# Mutating a nanobody against GTP pyrophosphokinase

The target is GTP pyrophosphokinase from Bacillales: MATLAKAIALAASAHEGQTDRGGSPYVFHPIRLMLRAVTGEEQIIAVLHDTIEDTSLTLEDLRKEGFSDSVVEAVDSLSRREEEDYDAFILRIKQNPLASRVKILDLLDNIEQTKKKKPSEKTHKRLDKYSRALDTLLT

The starting nanobody, numbered sequentially along its chain: QLQLVESGGGLVQAGGSLRLSCTASGSPYAMGWFRQGPGKEREFVASIRWGSGSTYYVDSVKGRFTISRDNAKNTLYLQMNSLKSEDTAVYYCAASLFHDYEEYDHWGKGTRVTVSS

This is the structural model for those sequences.
């Protein structure tokens, strides 16, 4: 049985050496999401949500660690496919309730972090994208 | 700023092979190869997600081209086998720094590949 502590350790190891746009450790992002999640299952999904997309971890690695099918399926749903249109990605996430709840946390964190930066055309485009995705998931 | 420097282009006979390299000054989210043939628009060839190693190819090169990376050297490769005259193009290395970008936003200057019959 994989625990939240195991998920945290795995995410920290997998994201080692990665940084965000501001130069901070990337792992702070999934940790912030985890701390805002309501259930233990959602906390595990939140802390792992970028590991398949951004690291060498695989869904099979998650199964071998003992995470439930619901956790693995939600993380899979949160992992953007090669050449997948962003709007199509959001619609696919919407089909998984656990993934949708975590994606809402992800979008809220992205909005919050983007608003801390100097306004520009690029930050406005990102905020518009995040707001549109959030609207889709909340309806 | 992420810097991308391609090398390995040249003249090769049809059926031959070439290996392109692209050295990056940092670690992006994804890198890829694009090409622009004479009188054509730039087209996607192959990509790799830097962290996961997941690859994707356009249908016309599947089975002939192999994209790979060396994380230690921050170097992207494209092994091109069974080259055809229609593979003649300028090949560009491209990168996307973060997964929240919708497109490749960093580009090399390109390396020319000419396949003669």
């Amino acid at each position: 049985m994989a625990t939240l502590a195991k998920a945290i350790a795995l995410a920290a190891s997998a994201h080692e050496g990665q940084t965000d746009r501001g130069g901070s450790p990337y792992v702070f992002h999934p940790i912030r999401l985890m701390l805002r999640a309501v259930t233990g299952e959602e906390q595990i999904i939140a802390v792992l949500h970028d590991t398949i997309e951004d690291t060498s971890l695989t869904l099979e690695d998650l199964r071998k660690e003992g995470f439930s099918d619901s956790v693995v399926e939600a993380v899979d749903s949160l992992s953007r496919r090669e050449e997948e249109d962003y709007d199509a990605f959001i619609l696919r996430i919407k089909q998984n309730p656990l993934a949708s709840r975590v994606k809402i946390l992800d979008l809220l964190d992205n909005i919050e972090q983007t608003k801390k930066k100097k306004p520009s055309e690029k930050t406005h485009k990102r905020l518009d994208k995040y707001s549109r995705a959030l609207d889709t998931l909340l309806t | 700023q992420l810097q991308l420097v391609e090398s390995g282009g040249g003249l090769v006979q049809a059926g031959g092979s070439l290996r392109l390299s692209c050295t990056a000054s940092g670690s992006p989210y994804a890198m890829g190869w694009f090409r622009q043939g004479p009188g054509k628009e730039r087209e996607f060839v192959a990509s790799i997600r830097w962290g996961s190693g997941s690859t994707y190819y356009v249908d016309s090169v599947k089975g002939r081209f192999t994209i790979s990376r060396d994380n230690a050297k921050n170097t992207l490769y494209l092994q091109m086998n069974s080259l055809k005259s229609e593979d003649t193009a300028v090949y560009y290395c491209a990168a996307s720094l973060f997964h929240d970008y919708e497109e490749y936003d960093h580009w090399g200057k390109g390396t020319r590949v000419t396949v003669s019959s």

All structures and binding outcomes here are a computer model's predictions about the interface, not measurements.

1. In the S52Y variant, predicted recognition of the target is poorer. The binder's S52 forms a backbone-to-backbone hydrogen bond with target T55, whereas the tyrosine variant cannot be placed reliably. A large ring may be hard to fit where the chains run so close. The starting design remains the template, the best design so far and the basis for the next round.

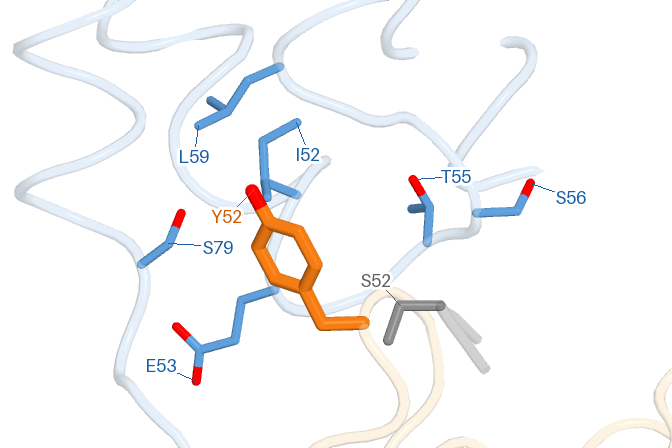
S52Y near target E53, T55 and S56, with the old side chain gray, the new one orange and target residues blue. In every panel, a dashed line is a polar contact in that particular model; the text follows the consensus of the predictions, so the two can differ.

2. Assuming the binder acquires E102K, the complex is predicted to be more stable. Glutamate forms salt bridges with target R80 and K129, while lysine, in a shifted pose, pairs with the acidic D50, E53 and D54. Binder H99 gains contacts with target Q18 and T19. These gains apparently outweigh the cost to binder D100, which loses its bridge to target R21 and approaches the like-charged D20. E102K enters the template.

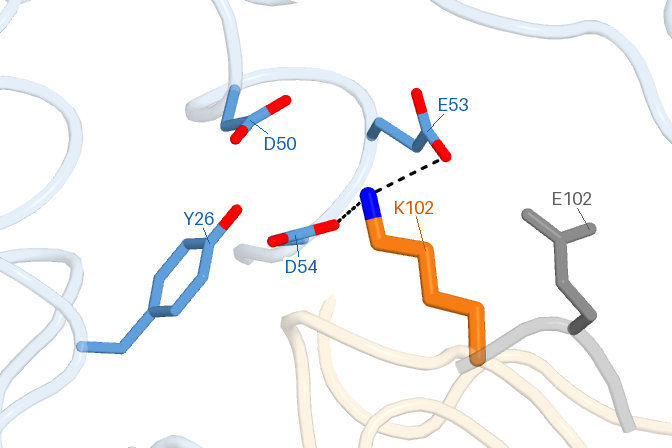
E102K with target D50, E53 and D54, the old binder laid onto the new pose.

3. Variant S27E/Y29F behaves as a compromised binder in the prediction. Position 27 only grazes the target with either side chain. Binder Y29 hydrogen-bonds to target E53, but phenylalanine lacks the hydroxyl and rests against target Q18, Y26 and D54. The lost bond is a plausible cause, though the mutations are not tested separately. Neither is kept.

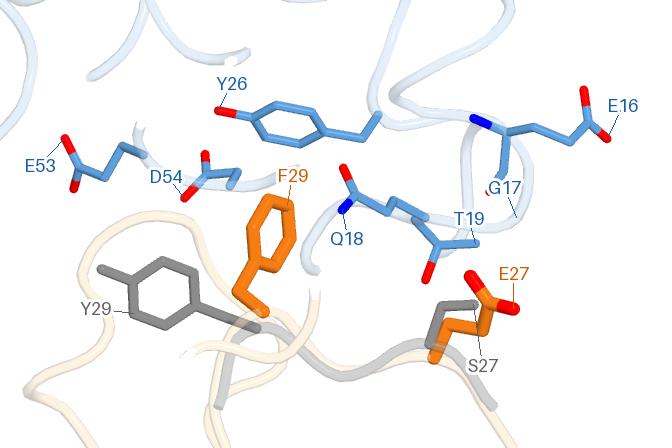
S27E and Y29F with target E16, G17, Q18, Y26, E53 and D54.

4. Y101D with K102E, compared with the template, is predicted to enhance affinity. Binder Y101 lies against target R21, K122 and R126, a basic patch where aspartate now makes a salt bridge to R21. The pose shifts again, and the restored E102 recovers its bridges to target R80 and K129. Both mutations are carried forward. This template differs from the start only by Y101D, so the aspartate accounts for its advantage over the starting design.

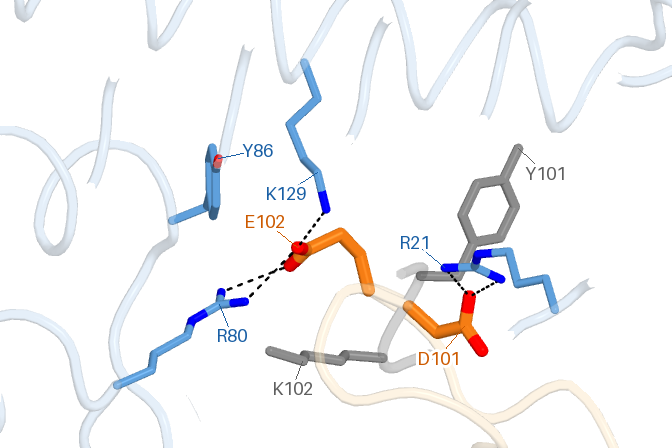
Y101D and K102E with target R21, R80, Y86 and K129, the old binder laid onto the new pose.

5. It would seem that D105G leaves predicted affinity about where it was. Glycine gives up the salt bridge to target K122. Meanwhile, binder F44 and S47 pick up target E83, and binder R49 hydrogen-bonds to the backbone of target R81. These contacts may offset the loss, or the bridge may simply be worth little. The template keeps D105.

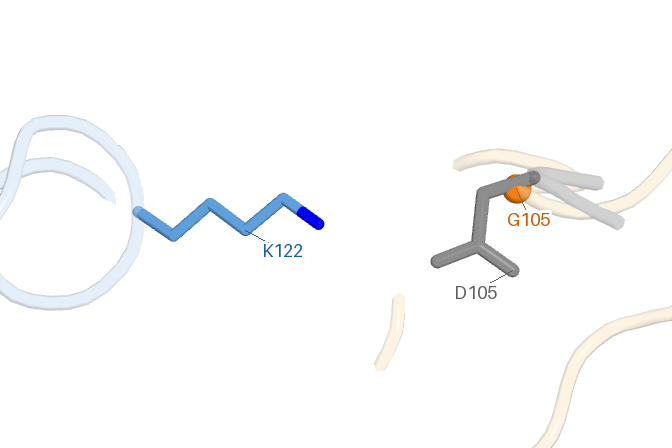
D105G beside target K122.

6. With D100Y, the binder is expected to bind much less tightly. D100 pairs with target R21 and hydrogen-bonds to target Y130, with a backbone hydrogen bond to K129 as well. The variant yields no dependable binding geometry. Tyrosine removes the charge and adds considerable bulk, and either change could disrupt this polar network. D100 stays.

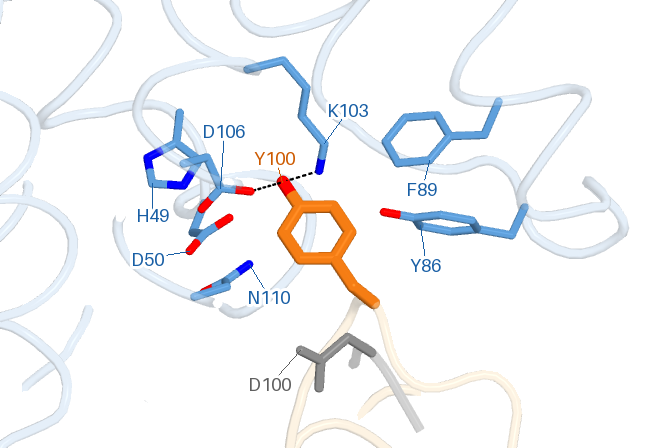
D100Y amid target D50, Y86, K103, D106 and N110.

7. In the D101V variant, modelled recognition of the target is far poorer. The salt bridge to target R21 dwindles to a glancing contact, since valine has nothing to offer the arginine's positive charge. Binder S54 also loses its hydrogen bond to target E82, and binder D105 its bridge to target K122, suggesting that D101 helps seat the wider interface. The template is unchanged.

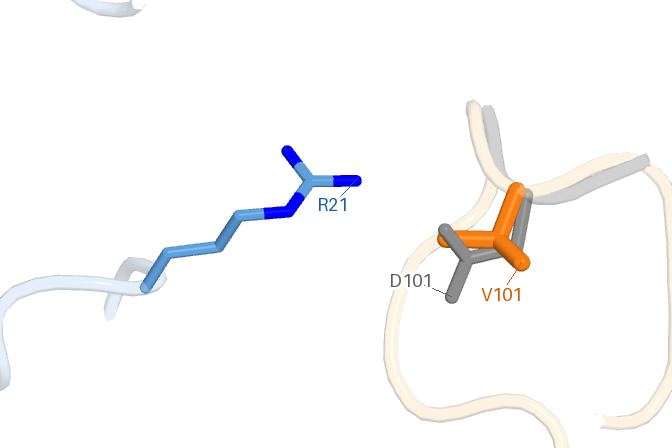
D101V beside target R21.

8. Assuming the binder takes on S96K, the computed complex will be more stable. Serine has no lasting contact with the target, and lysine only brushes target E83. Elsewhere, binder F44 settles against E83 and binder S47 hydrogen-bonds to it, while binder R49 trades its salt bridge with target E82 for a hydrogen bond to the R81 backbone. The benefit may be indirect, with added positive charge favoring a close approach to this acidic loop. S96K joins the template.

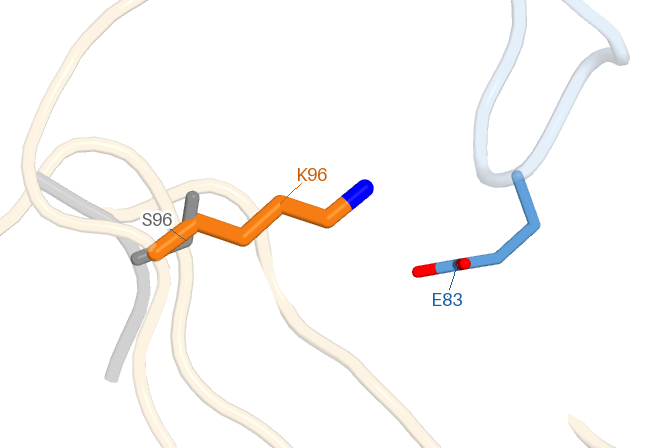
S96K beside target E83.

9. Variant Y104G/D105E is modelled as a severely compromised binder. Glutamate at 105 preserves the salt bridge to target K122, but glycine at 104 cannot replace tyrosine's hydrogen bond to target E83. The binder's F44 and S47 let go of E83 too. The contacts point toward the missing tyrosine, although this round cannot divide the blame. Both mutations are dropped.

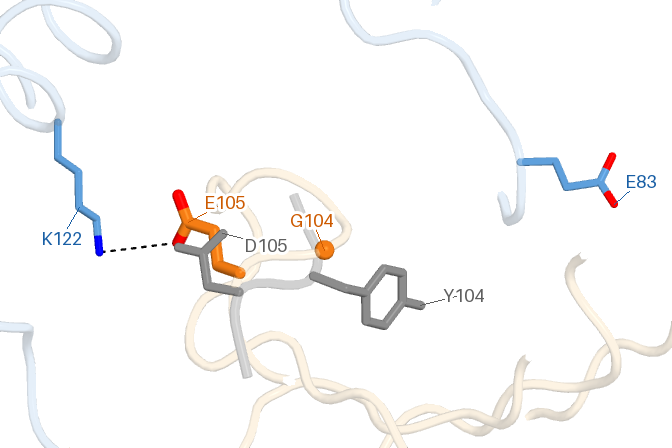
Y104G and D105E with target E83 and K122.

10. Y29I, compared with the template, is predicted to reduce affinity sharply. Tyrosine both leans on target E53 and hydrogen-bonds to it, whereas isoleucine merely sits against target D54. Binder R49 also loses its bonds to the backbone of target R80 and R81. A shorter, nonpolar side chain seems a poor match for this acidic helix, and Y29 is retained.

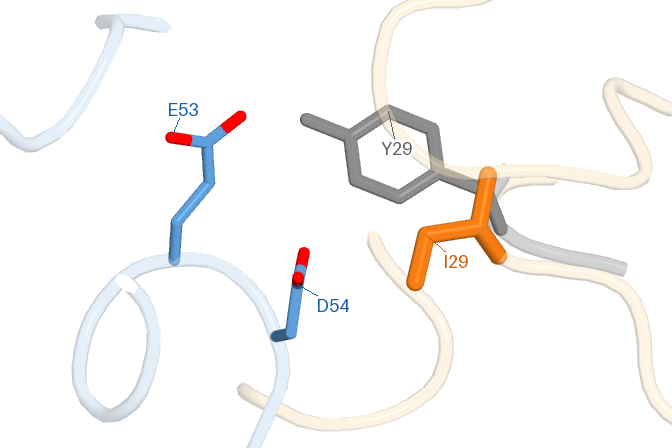
Y29I with target E53 and D54.

11. It would seem that F98L with D101A leaves computed affinity far lower. Binder F98 covers target D20 and R21, while leucine contacts R21 and Y26. Alanine at 101 hardly reaches R21, so that salt bridge disappears, as does the one between binder D105 and target K122. The resemblance to round 7 suggests that the lost charge matters, though leucine may contribute. The template stands.

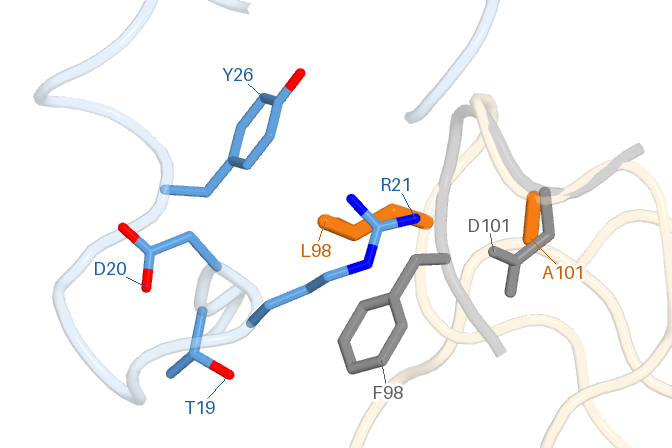
F98L and D101A with target D20, R21 and Y26.

12. With G51L and D101H, the binder is expected to bind far less tightly. Binder G51 skims target D54, T55 and S56, and binder D101 pairs with target R21. The variant's placement is too uncertain to read new contacts. Leucine may crowd a spot suited to glycine, and histidine lacks aspartate's negative charge, but their effects cannot be separated. Neither is adopted.

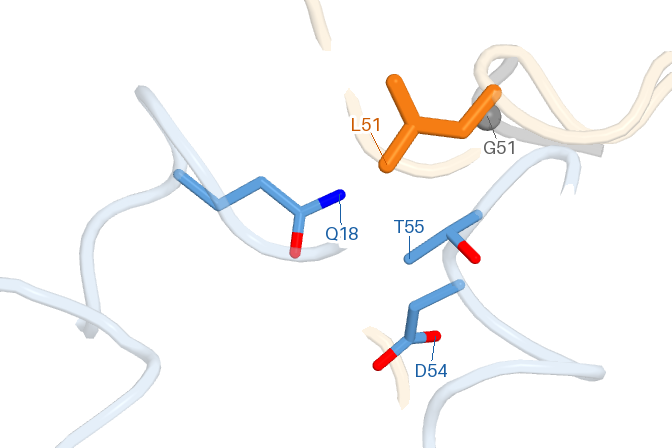
G51L near target Q18, D54 and T55, the variant laid onto the earlier design's pose.

13. In the Y29R/S47D variant, recognition of the target is predicted to be poorer. Arginine exchanges tyrosine's hold on target E53 for a salt bridge to D54, a hydrogen bond to the T19 backbone and packing against Q18 and Y26. Aspartate at 47 loses serine's hydrogen bond to target E83, perhaps through charge repulsion, and binder F44 and Y104 lose E83 as well. New contacts in one place evidently need not make up for losses in another, and the pair is set aside.

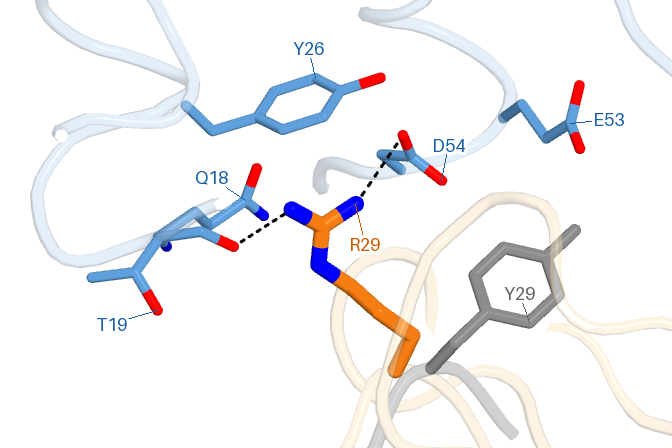
Y29R with target Q18, T19, Y26, E53 and D54.

14. Assuming the binder acquires H99R and E102K, the modelled complex will be much less stable. Binder H99 fits against target E53 and D54 and hydrogen-bonds to the latter, while binder E102 bridges to target R80 and K129. No trustworthy pose emerges for the variant. Since E102K helps in round 2, its effect may depend on its neighbors, with arginine and lysine possibly competing for the same acidic patch. H99R could also be harmful alone. The template keeps H99 and E102.

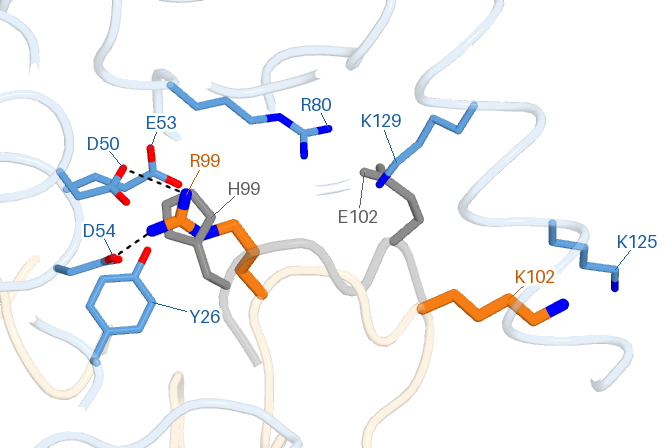
H99R and E102K among target D50, E53, D54, R80 and K129.

15. Variant Y104N is predicted to behave as a weaker binder. Asparagine can form hydrogen bonds, but it is apparently too short to take over tyrosine's bond to target E83. As in round 9, binder F44 and S47 also disengage from E83, which suggests that Y104 supports this whole cluster. The tyrosine stays.

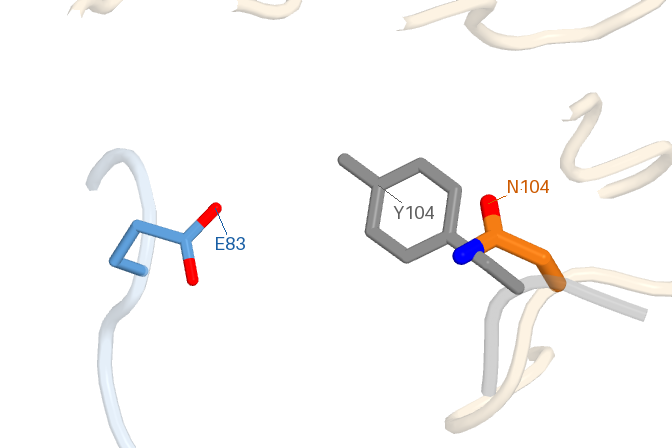
Y104N beside target E83.

16. S54H with F98Y, compared with the template, is predicted to roughly preserve affinity. Histidine touches and hydrogen-bonds to target E82 just as serine does, and tyrosine lies over target D20 and R21 just as phenylalanine does. Binder R49 regains its salt bridge to E82. Each replacement seems to do its predecessor's job, and with no clear gain the template is left as it is.

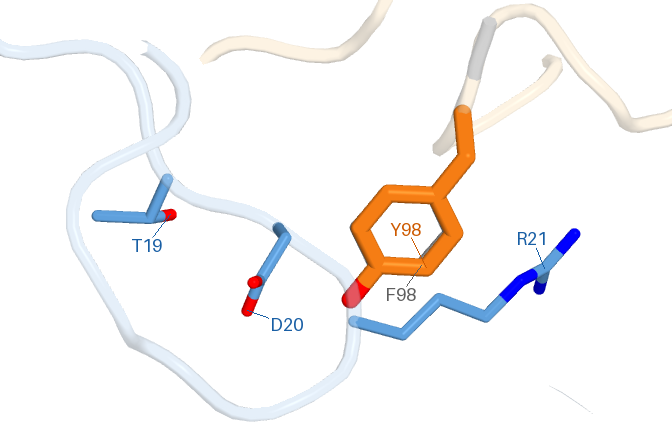
F98Y with target T19, D20 and R21.

The best design is the template from round 8, which carries S96K and Y101D and is predicted to bind far better than the start: QLQLVESGGGLVQAGGSLRLSCTASGSPYAMGWFRQGPGKEREFVASIRWGSGSTYYVDSVKGRFTISRDNAKNTLYLQMNSLKSEDTAVYYCAAKLFHDDEEYDHWGKGTRVTVSS

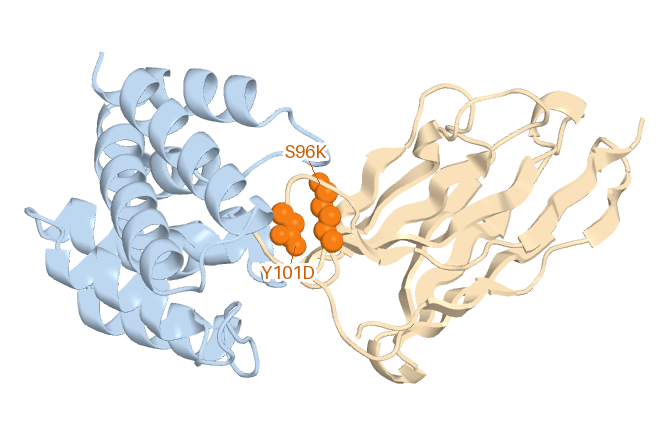
The final complex, with the target pale blue, the binder pale orange and the side chains changed by S96K and Y101D as orange spheres.

The predictions favor a binder that meets the target's basic residues with acidic ones: D101 for target R21, and E102 for target R80 and K129. Binder D100 adds hydrogen bonds to target N110, K129 and Y130. Lysine at 102 offers a different pose, but is favored only in the starting background. Along the target's acidic helix, the preferred partners for E53 and D54 are binder Y29 and H99, rings that can both pack and hydrogen-bond.

At the target's R80 to E83 loop, the predictions favor binder Y104 and S47 as hydrogen-bond donors to E83, with F44 and Y56 packing alongside, R49 holding the loop's backbone and a lysine nearby at 96. There is some latitude in the binder for glycine at 105, or for histidine at 54 together with tyrosine at 98. The changes to avoid are removing the negative charge at 101, replacing the tyrosines at 29 or 104, and putting a bulky tyrosine at 52 or 100.